Minibinder variants against an actinomycete alpha/beta hydrolase family protein

Target, an alpha/beta hydrolase family protein from Actinomycetes (possibly a single domain): MSSGGALGLEAAAAGLPVELLAVYEPPYTPGTSGLRFKARCTARLERLLAAGDRGGAVELFLSMTGVAEETAARMRRTPVWAELEARAHTLAYDDALLGDGAIPAERFSAVAARTLVICGGFSSAPARAATRTLAEALPRGRHRTLTGQMREVAPQVLAPVLTEFFARDVYAYRRAS

Starting minibinder: MFLSVQRMPKVGDKYTYLLVLADDDPDSGGVRTASAVVEVRDDPEEIKRKLLEAIQELMEKLN

All structures and effects on binding described here are computed predictions, not measurements.

1. The first round applies F2L+R7P+P9K to the starting binder. F2 rests on target A6, L7, V23, P26 and P27, and P9 on target P17 and E19. R7 pairs its backbone with target E19 and L20 and forms salt bridges to E19 and D169. The variant ranks far lower, so the start remains the working design. No reliable binding pose emerges. Proline lacks an amide hydrogen and probably disrupts strand pairing at position 7, although the three mutations are not separated.

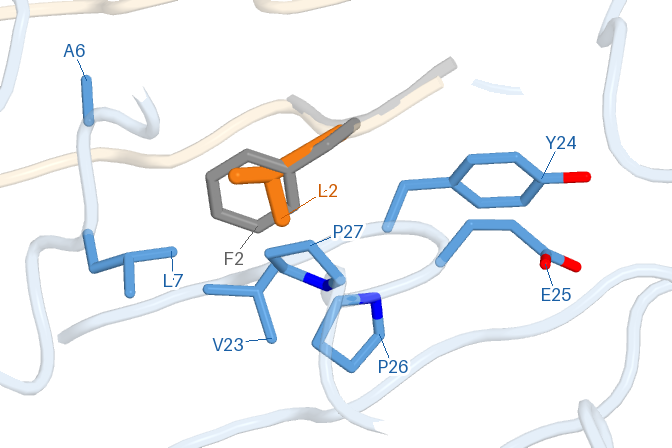
F2L, with the variant laid onto the earlier pose, shows the old side chain in gray, the new in orange, and target residues including L7, V23, P26 and P27 in blue. Only one of the repeated predictions is pictured each time, with dashes for its possible hydrogen bonds; the description keeps to bonds found in a majority of the models.

2. M8F replaces a binder loop methionine that touches target V18 and V80. The variant is predicted to bind better and becomes the working design. F8 keeps both contacts and adds target P17, M75 and L84, suggesting that the broad ring fills this hydrophobic patch more completely.

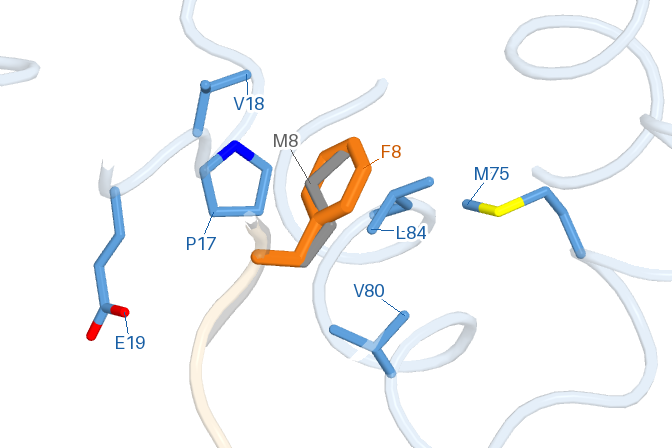
M8F is shown among target P17, V18, M75, V80 and L84.

3. D24M changes an aspartate on the binder's second strand that forms a salt bridge with target R151. The ranking is about the same, and the mutation is not kept. M24 finds no steady partner, and binder D23 also loses its bridge to R151, so these charge pairs appear to contribute little.

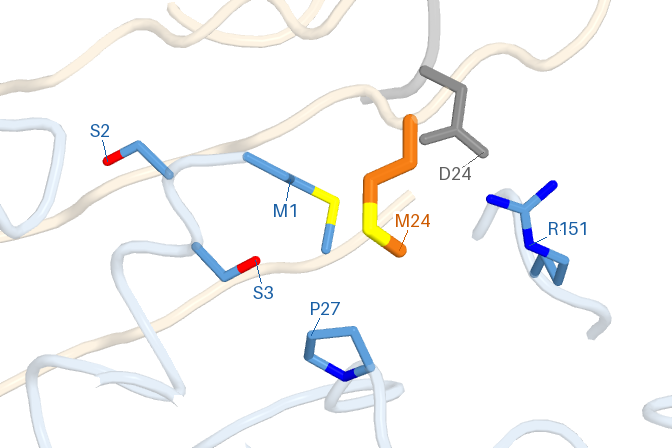
D24M is shown with target M1, S2, P27 and R151.

4. R7L alters the first-strand arginine that bridges to target E19 and D169, lies against L20 and F166, and hydrogen bonds to the F166 backbone. It scores far below the working design and is dropped. The binder can no longer be placed with confidence. Leucine can still pair as a strand, so the likely loss is the reach and charge of arginine beside an acidic patch.

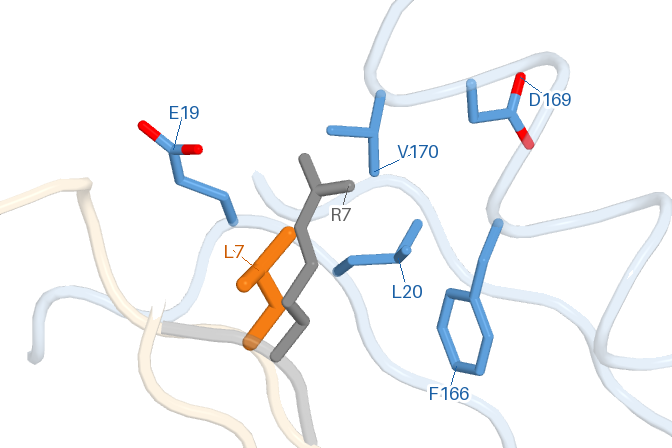
R7L is shown with target E19, L20, F166 and D169.

5. D24P returns to the binder aspartate paired with target R151. The mutation is predicted to be harmless but brings no gain, and D24 stays. Proline makes no lasting target contact, while binder D23 loses target R151 and binder M1 loses target V153. Again, the bridges to R151 seem dispensable.

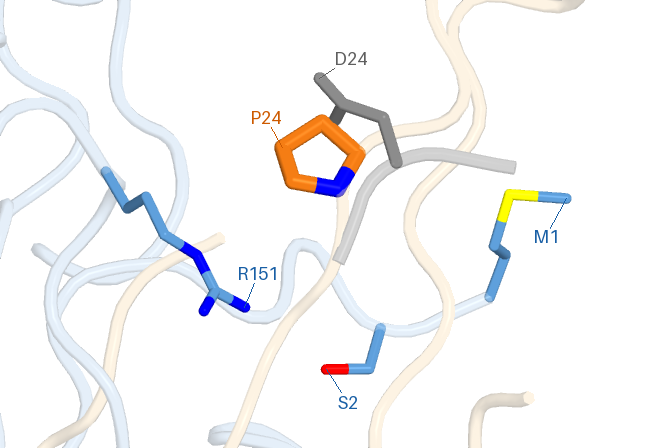
D24P appears beside target M1, S2 and R151.

6. F2Y adds a hydroxyl to the first-strand ring, which in the working design lies on target G4, G5, E25, P26 and P27. The modelled interface improves, and Y2 is carried forward. Tyrosine keeps those contacts, adds target A6 and V23, and hydrogen bonds to the G5 backbone. Elsewhere, binder D42 gains a salt bridge to target R174 and the bridges to target R151 lapse. A ring with a polar tip may suit the accessible backbone of this glycine-rich stretch.

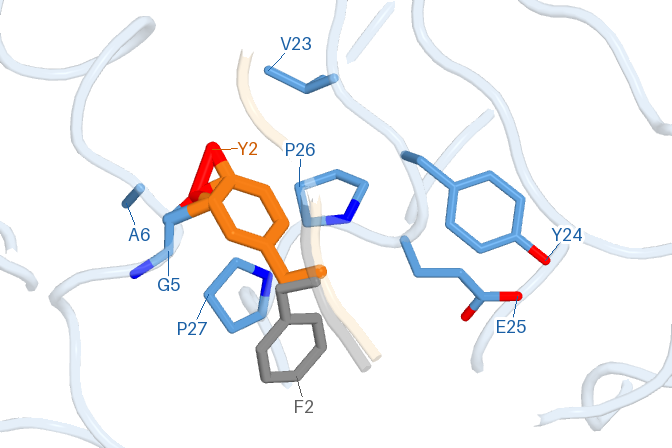
F2Y is shown against target G5, A6, V23, E25, P26 and P27.

7. V5L enlarges a first-strand residue that pairs with the backbone of target A22 and touches F166. Predicted binding is much worse, so valine stays. L5 keeps both interactions and reaches target L162, but binder L51 loses target F166, and binder T16 and D42 lose target M75 and R174, respectively. The longer side chain may crowd the space around F166 and displace the binder's helix.

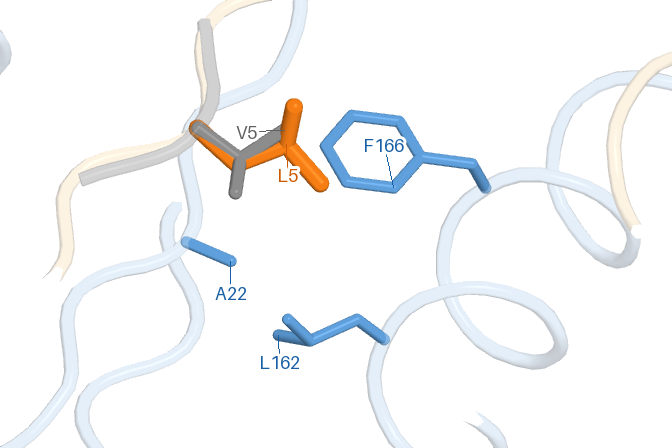
V5L is shown with target A22, L162 and F166.

8. This round combines L3I+F8K+E45H. Binder L3 pairs with the backbone of target Y24, F8 covers target P17, V18, M75, V80 and L84, and the helix residue E45 has no steady partner. The modelled interface deteriorates sharply, and the set is discarded. I3 keeps the pairing and adds packing with target Y24 and L158, H45 stays unengaged, and K8 retains only target V80. Burying a charge in the hydrophobic patch is the likeliest cost, though F8K is not tested alone.

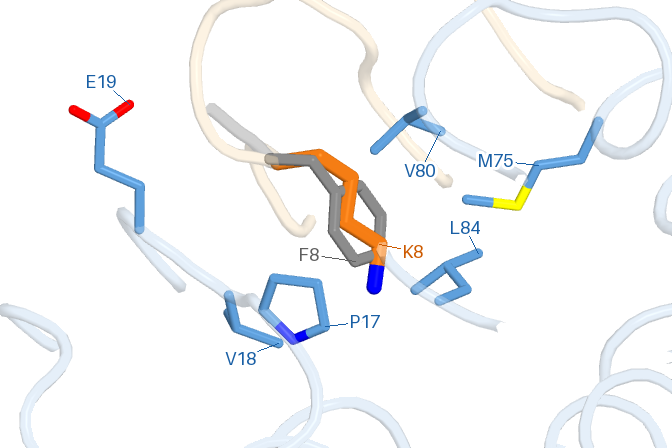
F8K is shown among target P17, V18, M75, V80 and L84.

9. Y15M replaces a second-strand tyrosine that rests on target V170. The variant ranks far lower and is set aside. Methionine only grazes V170, and binder F8, T16 and P44 lose target P17, M75 and Y171, respectively. These scattered losses suggest that the rigid ring helps seat the binder as a whole.

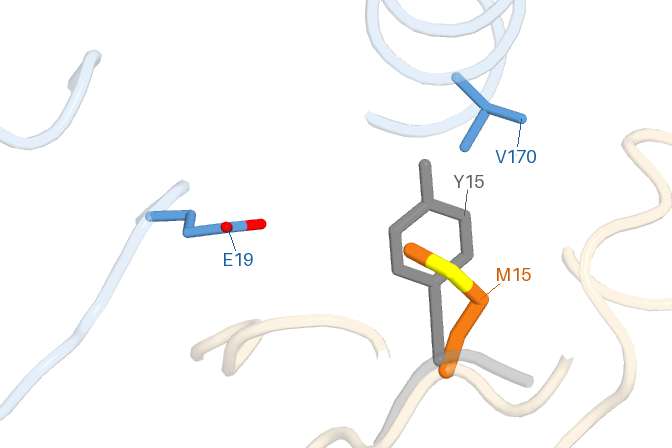
Y15M appears with target E19 and V170.

10. D42H+K48A+N63G changes a loop aspartate bridged to target R174, a helix lysine touching target T163, and the binder's last residue, which has no steady contact. The combination scores above the working design and replaces it. H42 lies against target A167, D169 and V170 and hydrogen bonds to D169, which loses its bridge to binder R7. A48 still touches target T163, now joined by binder I47, and G63 remains free. Removing a negative charge near D169 and trimming the lysine may allow a closer fit, but no single mutation can be credited.

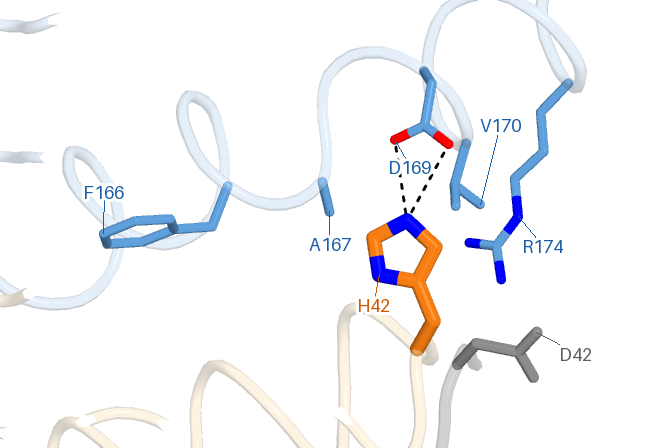
D42H is shown with target A167, D169, V170 and R174.

11. D23R reverses the charge of a second-strand residue that currently has no stable target contact. Predicted binding is essentially unchanged, and D23 stays. The arginine forms a salt bridge with target E152, which perhaps is too exposed to water to add much.

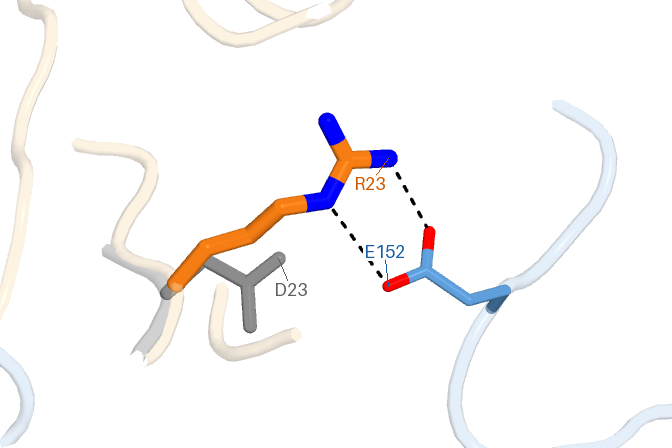
D23R is shown beside target E152.

12. P44L replaces a proline at the start of the binder's helix that contacts target A167, V170, Y171 and R174. The variant ranks level with the working design and is not adopted. Leucine keeps only Y171, while binder I47, L51 and I55 gain target A167, L162 and A159, respectively. Gains along the helix may offset the losses.

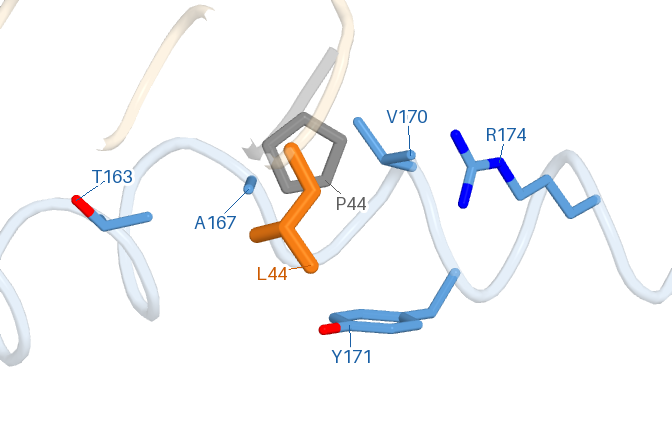
P44L is shown with target A167, V170, Y171 and R174.

13. T16I alters a second-strand threonine touching target V80. The modelled interface is no better or worse, so threonine remains. Isoleucine touches both V80 and T78 of the target, but binder V11 loses the former and binder E39 the latter. Contacts appear to be redistributed without net benefit.

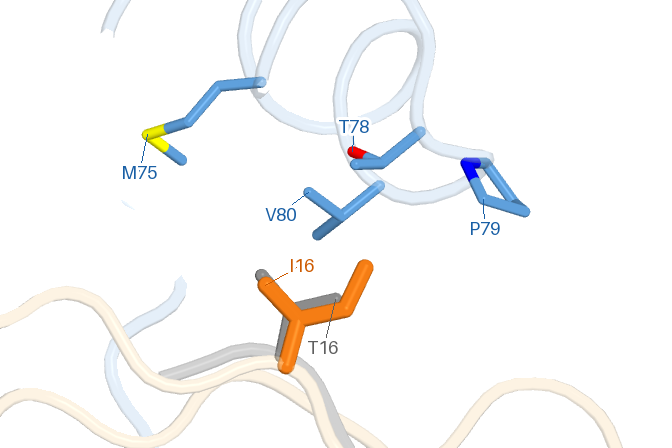
T16I appears with target M75, T78, P79 and V80.

14. Y17I removes a second-strand ring that leans on target F166. The change is predicted to be neutral and is not carried forward. I17 makes no steady target contact, which suggests that this ring is a secondary partner for F166.

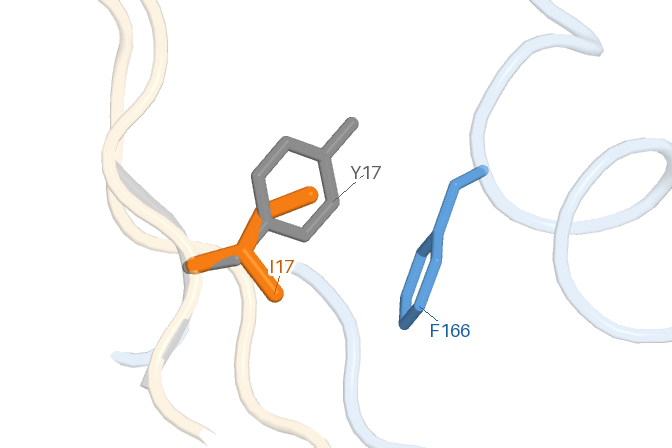
Y17I is shown beside target F166.

15. S4T adds a methyl group to a first-strand serine that hydrogen bonds to the backbone of target G8. The ranking hardly moves, and serine stays. T4 gives up that bond and touches target V23, as does binder Y2, in what seems an even trade.

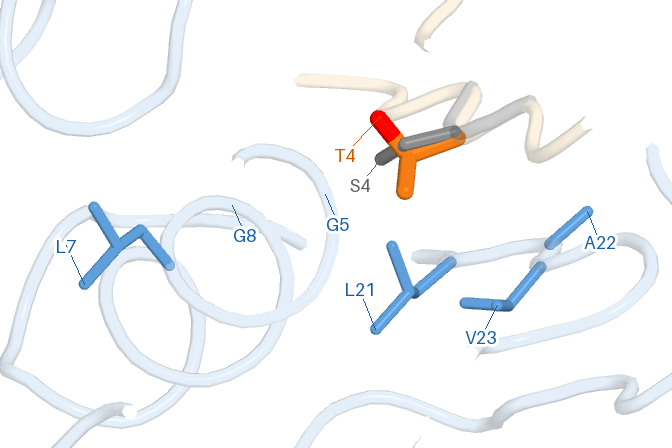
S4T is shown with target L7, G8, L21 and V23.

16. Y2M+A36T+A48N spans the binder's first strand, third strand and helix. Y2 now contacts only target E25, P26 and P27, A36 grazes target T71, and A48 touches target T163. The variant scores about level with the working design, which stands. M2 keeps target E25 and P27, T36 hydrogen bonds to target R74, and N48 adds a backbone hydrogen bond to target T163. Either the tyrosine is replaceable here or the new bonds compensate for it; this round cannot distinguish the two.

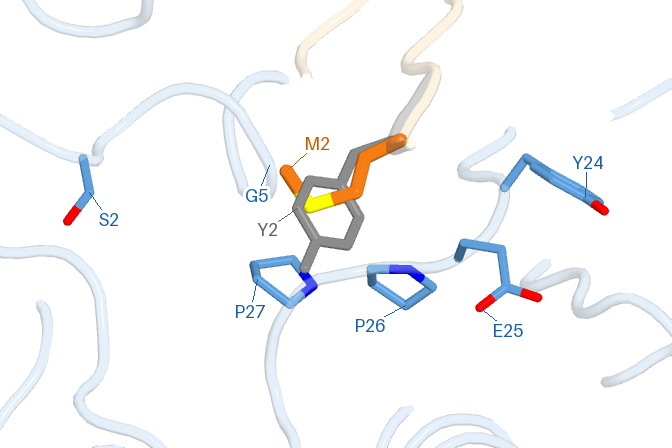
Y2M is shown with target G5, E25, P26 and P27.

The best design is that of round 10, which carries F2Y+M8F+D42H+K48A+N63G and is predicted to bind far better than the start: MYLSVQRFPKVGDKYTYLLVLADDDPDSGGVRTASAVVEVRHDPEEIARKLLEAIQELMEKLG

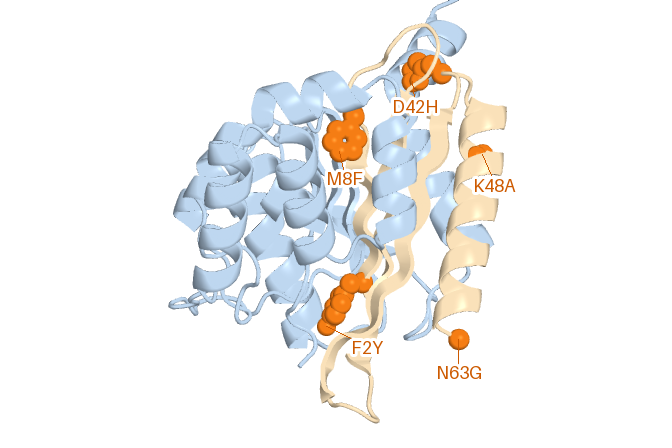
The final complex shows the target in pale blue and the binder in pale orange, with side chains that differ from the start as orange spheres.

The predictions favor a binder whose first strand pairs through positions 3, 5 and 7 with the backbone of target Y24, A22, L20 and E19. They prefer a compact valine at 5 against target F166, arginine at 7 beside target E19, phenylalanine at 8 in the patch around target V18, M75, V80 and L84, and tyrosine at 15 on target V170. Tyrosine ranks above phenylalanine at 2, although its hydrogen bond does not persist in the final model. Histidine at 42, alanine at 48 and glycine at 63 are favored as a set.

Binder positions 4, 16, 17, 23, 24 and 44 tolerate the substitutions tried, and salt bridges to target R151 or E152 bring little predicted benefit. The changes to avoid are leucine at 5 or 7, methionine at 15 and, on the weaker evidence of combined mutations, proline at 7 or lysine at 8.